The target was a bacterial toxin of the death-on-curing family, from a type II toxin-antitoxin system: MTEQKEPAWIKKKLAVAIHHELLERHGGARGLRDEKLLESALARPQNLYAYAKPDLCDMAGAYAAGIIRNHPFADGNKRTGFVVAAVFLDSNGVELTATEEEVVAMTQAFAAGDVEESGYTQWLKDKTRPLAPADTPLPKPHQGSAKKKASPRPRRKR

The starting design was a minibinder of 65 residues: MEKKDRKIIGRLYRLLSKIEDLEQIKAAIAIVWKEISGGKYKEFREKLKDMSEEELEEFAESLAE

Backbone model:
């Protein structure tokens, strides 16, 4: 049973569908600003998988950071980036336990540059637990670097 | 679940049902519903957890429109 650890990837159509539905409910301008920026953001977790030994949270953090940083959508990049990461985790057997307030605060801090991607990723690791899978084999966690510098830089100036 | 939120979830299922696997569809539906409605993720996810593909389709159709 030497099954590959390849997770179920978030494809462009799924990310766009998520974005559209989030903005349908919450308002704001829908649509892609730049499709290539979305493709680049969505490639980041697969690149990690190909060239490193990421765990699921490393890849989820790369999804969120890529979308939030690249700003591929007209509006809702923070919310879409987080939700894409959350869907990736859930579909691969991991649930987020963070509260809505924690999600908003951490995602805004990352978008503002007050938290680096490694800090956002570590937050995901701290706020996740395995779902109770019925038949899904558990992925083996890879040791990521243990050196995480959570250097909060709250409120530099905006 | 409010009517507008039901329509959103039904539309999401329809977009995804031909291009994603069942677990991704369930994950997307559960997470998006939580984000749009403020509802309880675990309760809704549990409702979806054991649905077959056919059951999920019927559920989503009942929400669409």
């Amino acid at each position: 049973m030497t099954e590959q650890k390849e997770p179920a990837w978030i494809k462009k159509k799924l990310a766009v569908a998520i974005h559209h539905e989030l903005l349908e409910r919450h308002g704001g301008a829908r649509g892609l600003r730049d499709e290539k920026l979305l493709e680049s953001a969505l490639a980041r977790p697969q690149n990690l998988y190909a060239y490193a030994k990421p765990d699921l949270c490393d890849m989820a953090g790369a999804y969120a950071a890529g979308i939030i940083r690249n700003h591929p959508f007209a509006d809702g990049n923070k919310r879409t980036g987080f939700v894409v990461a959350a869907v990736f985790l859930d579909s691969n057997g991991v649930e987020l336990t963070a509260t809505e307030e924690e999600v908003v605060a951490m995602t805004q801090a990352f978008a503002a540059g007050d938290v680096e991607e490694s800090g956002y990723t570590q937050w995901l690791k701290d706020k996740t637990r395995p779902l109770a899978p019925a038949d899904t084999p558990l992925p083996k966690p890879h040791q990521g670097s243990a050196k995480k510098k959570a250097s909060p830089r709250p409120r530099r100036k905006r | 679940m409010e009517k507008k939120d039901r329509k959103i979830i039904g539309r999401l299922y329809r977009l995804l049902s031909k291009i994603e696997d069942l677990e991704q569809i369930k994950a997307a539906i559960a997470i998006v519903w939580k984000e749009i409605s403020g509802g309880k993720y675990k309760e809704f996810r549990e409702k979806l957890k054991d649905m077959s593909e056919e059951e999920l389709e019927e559920f989503a159709e009942s929400l669409a429109e």

The site was mostly helical. The binder's first helix lay along target residues Leu14, Ala17, Glu21, Glu24 and Arg25. Its second helix crossed the target's nonpolar Leu22, Val83, Ala86 and Val87, bordered by His26, Arg79 and Asp90, and its third reached the target's Asp90 and Glu95.

All structures and effects on binding described here were computed, not measured. Each mutant carried one swap in the parent sequence, meaning the best design up to that point.

## Ile31Gly

Next to the parent sequence, the Ile31Gly mutant was predicted to bind far worse. Ile31, in the binder's second helix, had rested against target Ala86 and Val87. The mutant could not be placed reliably on the target, so its contacts were unknown. Glycine removes the nonpolar side chain and tends to destabilize helices, and either effect could have contributed. Isoleucine stayed.

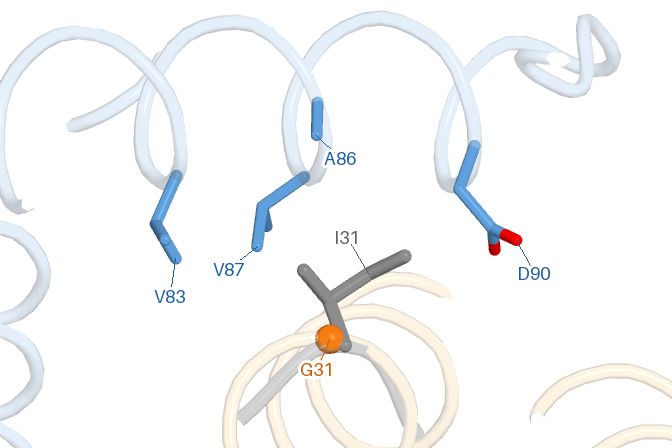
Ile31Gly laid onto the parent's pose, with the old side chain in gray, the new residue in orange and target Val83, Ala86, Val87 and Asp90 in blue. Here and below, any dashes link polar atoms that lie close in one sampled model; the description keeps to bonds found in a majority of the models.

## Leu15Lys

The Leu15Lys swap was computed to enhance affinity. From the binder's first helix, leucine had only grazed target Ala17 and Glu21. Lysine lay against Ala17, formed a salt bridge with Glu21 and hydrogen-bonded to target His20. Its hydrocarbon stem and charged tip seemed to suit a spot where nonpolar and acidic surface met. This mutant became the parent sequence.

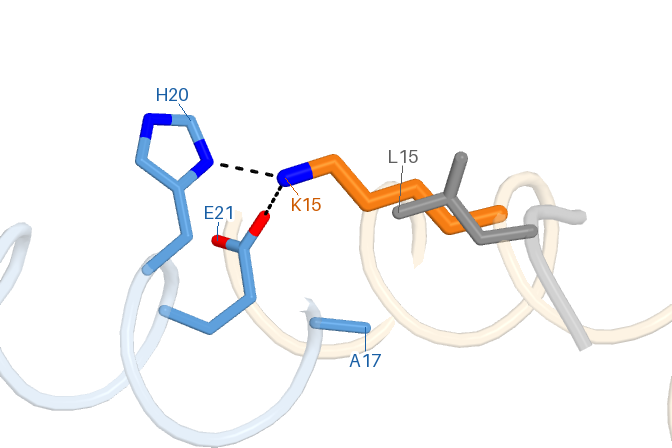
Leu15Lys beside target Ala17, His20 and Glu21.

## Lys4Trp

For the Lys4Trp mutant, predicted binding deteriorated. Lys4, early in the binder's first helix, had touched target Arg25 despite their shared positive charge. Tryptophan kept that contact without the repulsion, while binder Lys15 lost its hydrogen bond to target His20. These changes did not clearly explain the decline, but removing a like charge was evidently no guarantee of a gain. The swap was dropped.

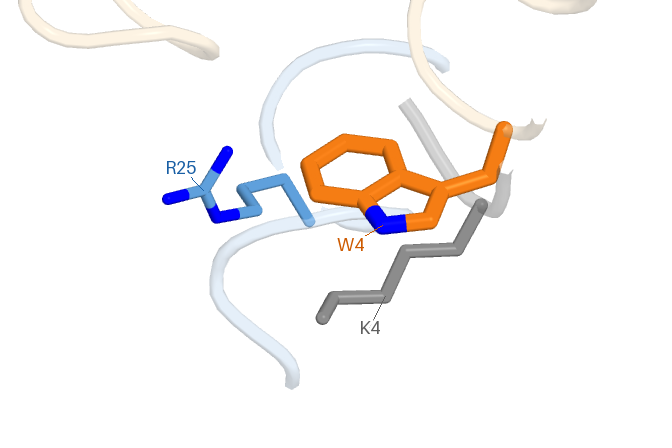
Lys4Trp beside target Arg25.

## Ala27Trp

On the prediction, I'd call Ala27Trp a loser for binding, by a wide margin. Alanine in the binder's second helix had sat against target Asp90 and Ser91, and tryptophan met the same residues without gaining a partner. The large ring system may have been hard to accommodate where the helices approached closely. Alanine was retained.

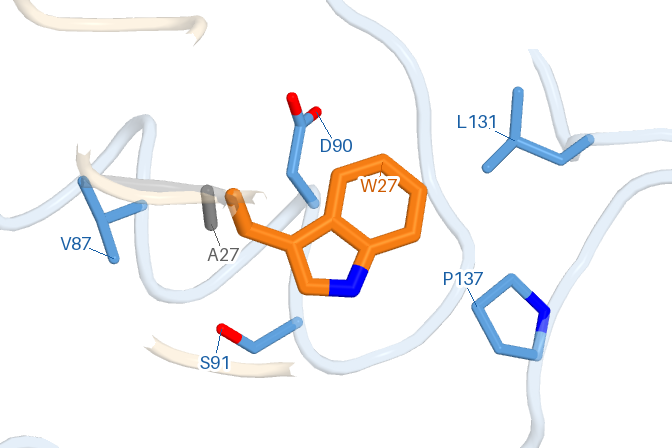
Ala27Trp with target Val87, Asp90, Ser91, Leu131 and Pro137.

## Leu12Ile

Modelled binding after Leu12Ile was weaker. Leucine in the binder's first helix had contacted target Ala17 and Glu21, whereas isoleucine reached only Glu21. Binder Asp5 also lost its salt bridge to target Arg25, and binder Ile8 parted from target Glu21 and Glu24. Isoleucine branches closer to the backbone, so shape probably mattered here as well as nonpolar character. The parent sequence stood.

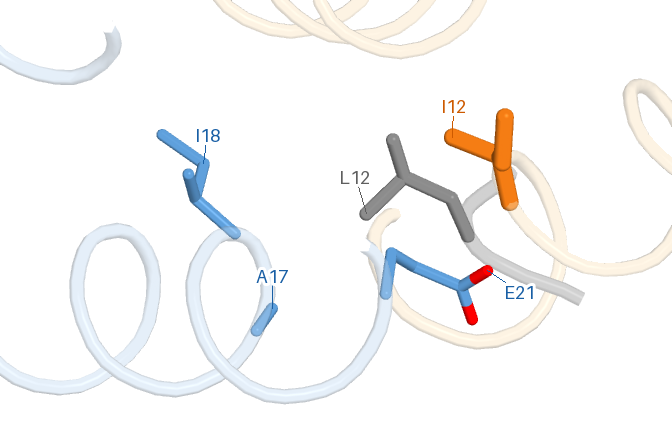
Leu12Ile near target Ala17, Ile18 and Glu21.

## Val32Tyr

Once Val32Tyr was introduced, the design became a weaker binder in the model. Valine in the binder's second helix had touched target Ile18, while tyrosine reached target Glu21 and Leu22 instead. Binder Arg11 lost its salt bridge to target Glu24, and the backbone hydrogen bond between binder Ile36 and target Arg25 disappeared. The ring may have crowded its neighbours, and it was not kept.

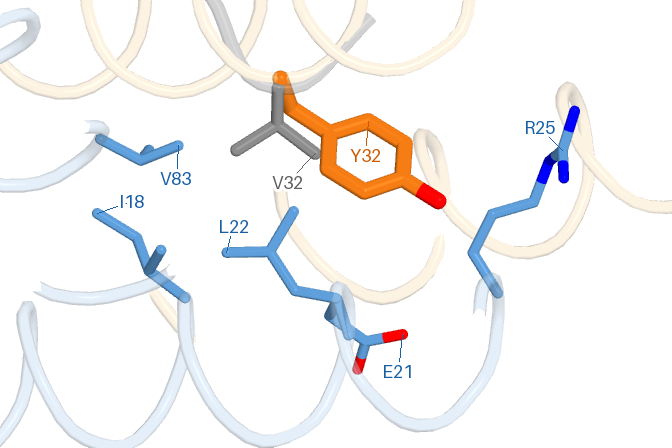
Val32Tyr among target Ile18, Glu21, Leu22, Arg25 and Val83.

## Ala64Leu

Compared with the parent sequence, the Ala64Leu mutant was predicted to bind better. Neither residue, in the binder's fourth helix, made lasting contact with the target. Elsewhere, binder Glu20 gained contact with target Leu14, binder Arg11 stopped packing against target Glu21, and binder Lys15 lost its hydrogen bond to target His20. These shifts did not explain the gain, though an effect on the binder's own fold was possible. Leu64 joined Lys15 in the parent sequence.

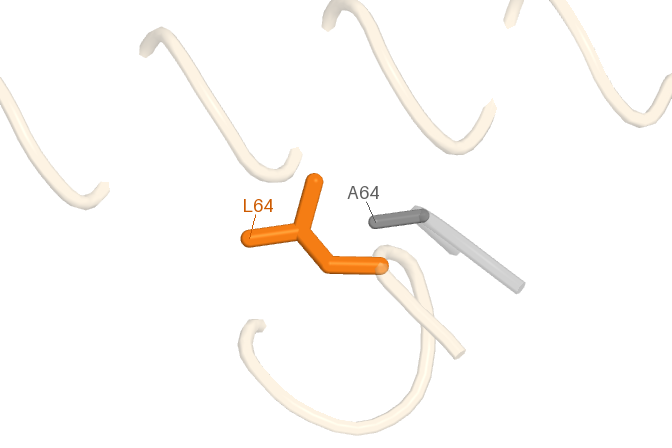
Ala64Leu, with no target residue close enough to be drawn.

## Lys3Glu

The Lys3Glu swap was computed to roughly preserve affinity. At this position in the binder's first helix, neither side chain engaged the target consistently, which probably explained why even a charge reversal mattered little. The parent sequence kept lysine.

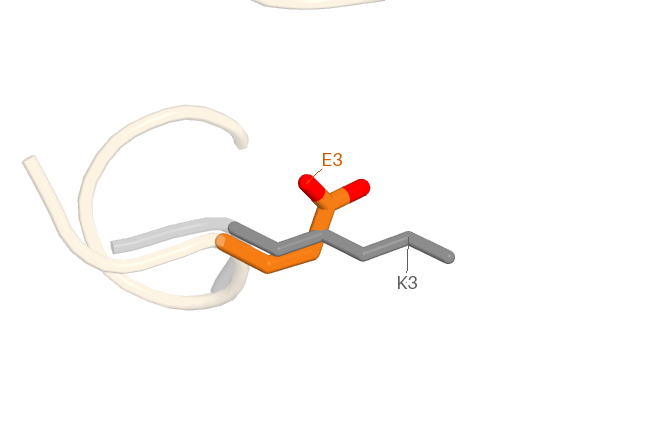
Lys3Glu, with no target residue near enough to show.

## Ile36His

For the Ile36His mutant, predicted binding deteriorated sharply. Like isoleucine, histidine in the binder's second helix lay against target Arg25 and kept the backbone hydrogen bond to it. Binder Lys4 moved away from Arg25 and binder Ile8 from target Glu24, while binder Arg11 gained packing against target Glu21. The contacts left so large a loss unexplained, although a polar ring may have fitted less well than a branched hydrocarbon. Isoleucine remained.

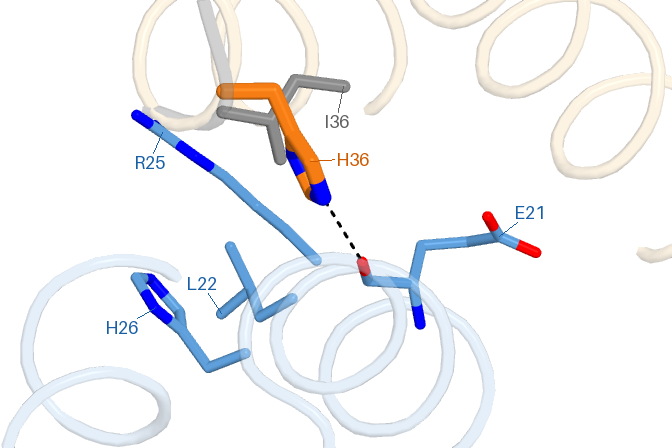
Ile36His with target Glu21, Leu22, Arg25 and His26.

## Leu16Met

I'd count Leu16Met as a loss for predicted binding. Both side chains, in the binder's first helix, touched target Leu14, and no change in contacts accounted for the result. Methionine is more flexible than leucine and may have cost more to hold in place. The swap was set aside.

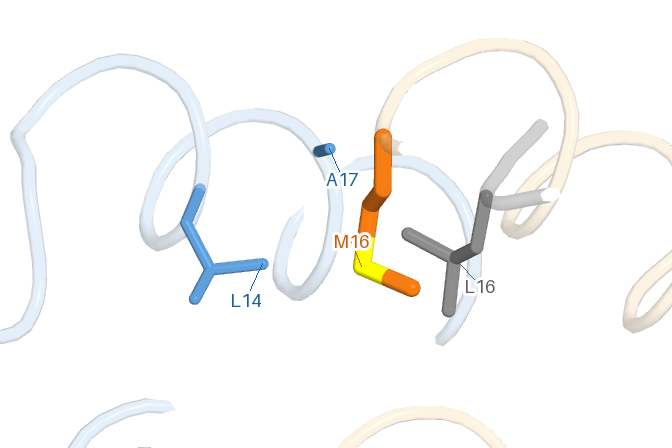
Leu16Met beside target Leu14 and Ala17.

## Ala27Arg

Binding after Ala27Arg was predicted to be weaker. Arginine kept alanine's contact with target Asp90 and added a salt bridge to it. It also left target Ser91, reached target Pro137 and hydrogen-bonded to the backbone of target Asp135. However, the binder shifted, gaining contacts with target Lys11 but losing hydrogen bonds from its Gln24 and Glu35 to target Trp9 and His26, respectively. Making room for arginine apparently cost more than it returned, and alanine stayed.

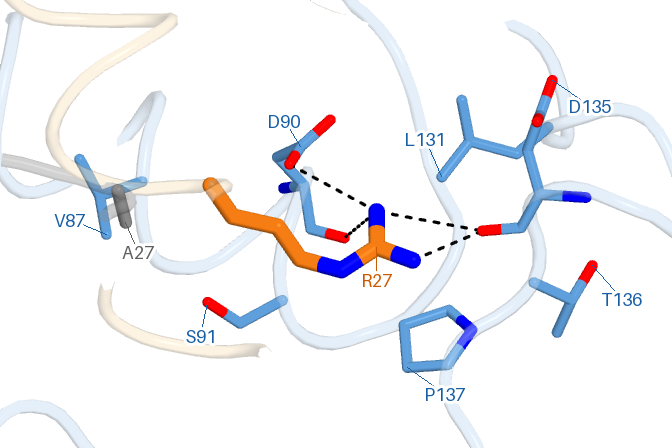
Ala27Arg with target residues including Asp90, Ser91, Asp135 and Pro137.

## Glu35Asp

Once Glu35Asp was introduced, the design became a tighter binder by prediction. In the binder's second helix, aspartate preserved glutamate's salt bridge with target Arg79 and its contacts with target Leu22 and Val83. It also packed against Arg79, and a hydrogen bond to target His26 replaced the earlier backbone-mediated one. Farther away, binder Leu16 and Lys49 reached target Ala17 and Ala134, respectively, while binder Ile8 left target Glu21. The shorter acid plausibly allowed a closer fit with the same charge. Asp35 entered the parent sequence.

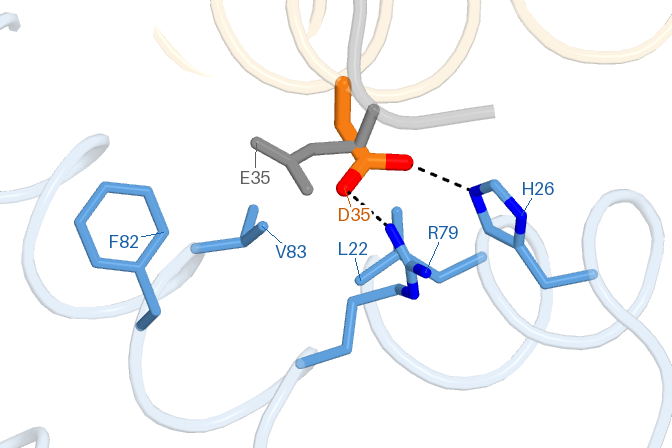
Glu35Asp among target Leu22, His26, Arg79, Phe82 and Val83.

## Leu12Asn

Next to the parent sequence, the Leu12Asn mutant bound far worse in the model. Like isoleucine earlier, asparagine kept contact with target Glu21 but lost target Ala17. Binder Arg11 and Lys15 also lost their salt bridges to Glu21, and new contacts elsewhere, including some with target Ala8, did not compensate. Leucine, which was retained, probably helped seat the first helix so that its charged neighbours could pair.

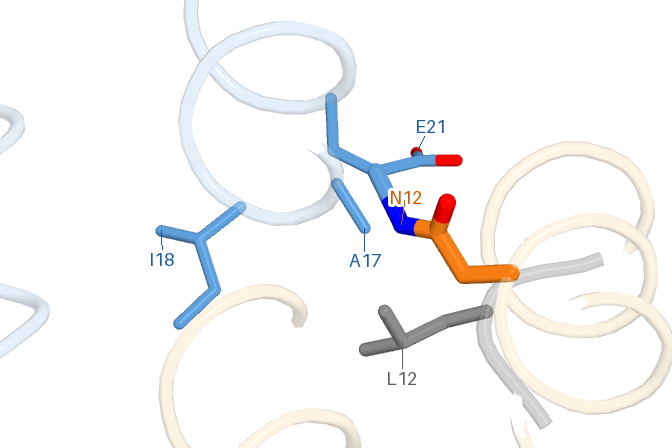
Leu12Asn near target Ala17, Ile18 and Glu21.

## Ile31Phe

The Ile31Phe swap was computed to lower affinity. Phenylalanine kept isoleucine's contacts with target Ala86, Val87 and Asp90 and added target Leu96. Packing changed elsewhere too: binder Ala28 reached target Ile18, but binder Asp35 lost target Val83 and binder Lys49 lost target Ala134. Together with the glycine mutant, this suggested a space suited to a medium-sized nonpolar side chain. The parent sequence was unchanged.

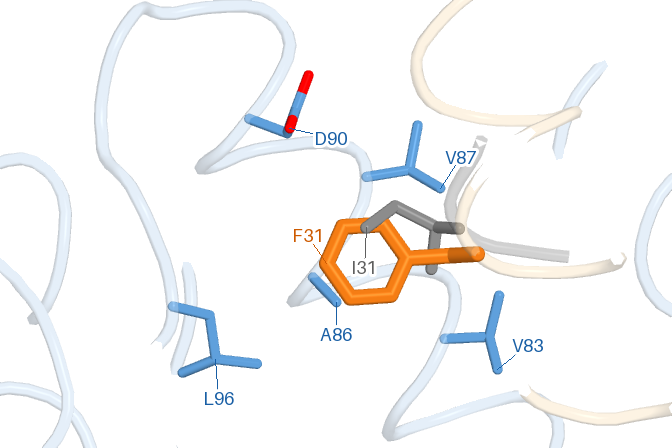
Ile31Phe with target Val83, Ala86, Val87, Asp90 and Leu96.

## Arg11Lys

For the Arg11Lys mutant, predicted binding stayed about the same. Arginine in the binder's first helix had formed salt bridges with target Glu21 and Glu24, which lysine only brushed. Meanwhile, binder Lys15 gained contact with target His20, and the charge of binder Lys4 no longer sat close to target Arg25. Either these changes offset the loss or the salt bridges had contributed little. Arginine was kept.

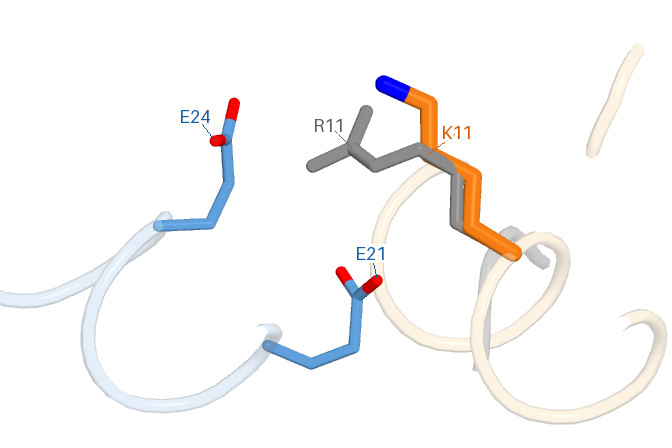
Arg11Lys beside target Glu21 and Glu24.

## Ala27Thr

I'd call Ala27Thr a loser for modelled binding. Threonine kept alanine's contacts with target Asp90 and Ser91, added target Val87 and hydrogen-bonded to Asp90. Other hydrogen bonds appeared, but binder Leu16, Gln24 and Arg45 lost packing against target Ala17, Ala8 and Asp90, respectively. As with tryptophan and arginine, extra bulk seemed unwelcome, and threonine's lower preference for helices may have added to the cost. The swap was discarded.

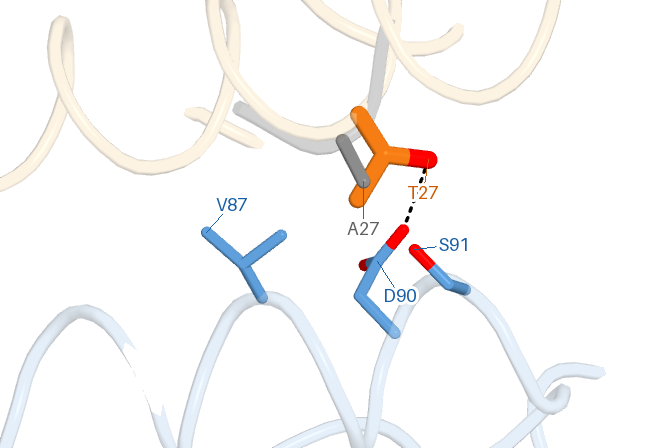
Ala27Thr with target Val87, Asp90 and Ser91.

## The final design

The best design carried Leu15Lys, Glu35Asp and Ala64Leu and was predicted, with a confidently modelled interface, to bind far better than the start: MEKKDRKIIGRLYRKLSKIEDLEQIKAAIAIVWKDISGGKYKEFREKLKDMSEEELEEFAESLLE

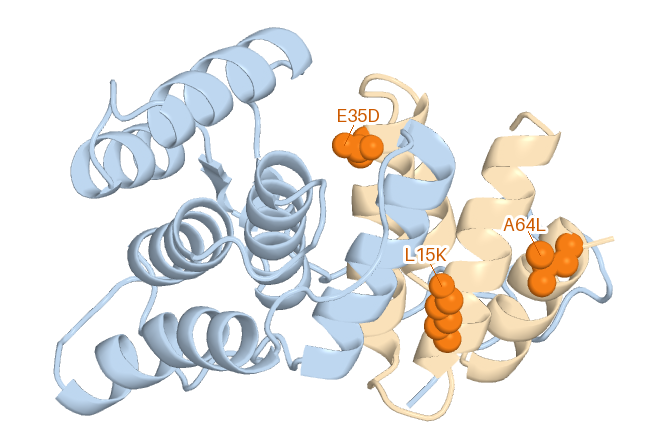
The whole final complex, with the target in pale blue, the binder in pale orange and the side chains that differ from the start as orange spheres.

## What the target favored

Along the binder's first helix, the predictions favored leucine at positions 12 and 16, against target Ala17 and Leu14, with lysine at 15 to pair with target Glu21. Along the second, they favored alanine at 27, close to target Asp90 and Ser91, and branched nonpolar side chains at 31, 32 and 36. Binder Ile31 covered target Ala86 and Val87, binder Val32 met target Ile18 and Leu22, and binder Ile36 lay against target Arg25. At binder position 35, the shorter acid, aspartate, was preferred for target Arg79 and His26.

Binder positions 3 and 11 tolerated the swaps tried, and leucine at 64 helped without any lasting contact of its own. Binder Gln24, Tyr41, Lys42 and Arg45 made polar contacts but were never swapped, so their importance remained untested.

The predictions disfavored added bulk at binder positions 27, 31 and 32, glycine at 31, polar replacements at 12 and 36, and tryptophan at 4. Even similar nonpolar substitutes for the leucines at 12 and 16 fared worse, and extra contacts alone were a poor guide. Overall, the modelled target favored closely fitting aliphatic side chains, flanked by complementary charges of suitable reach.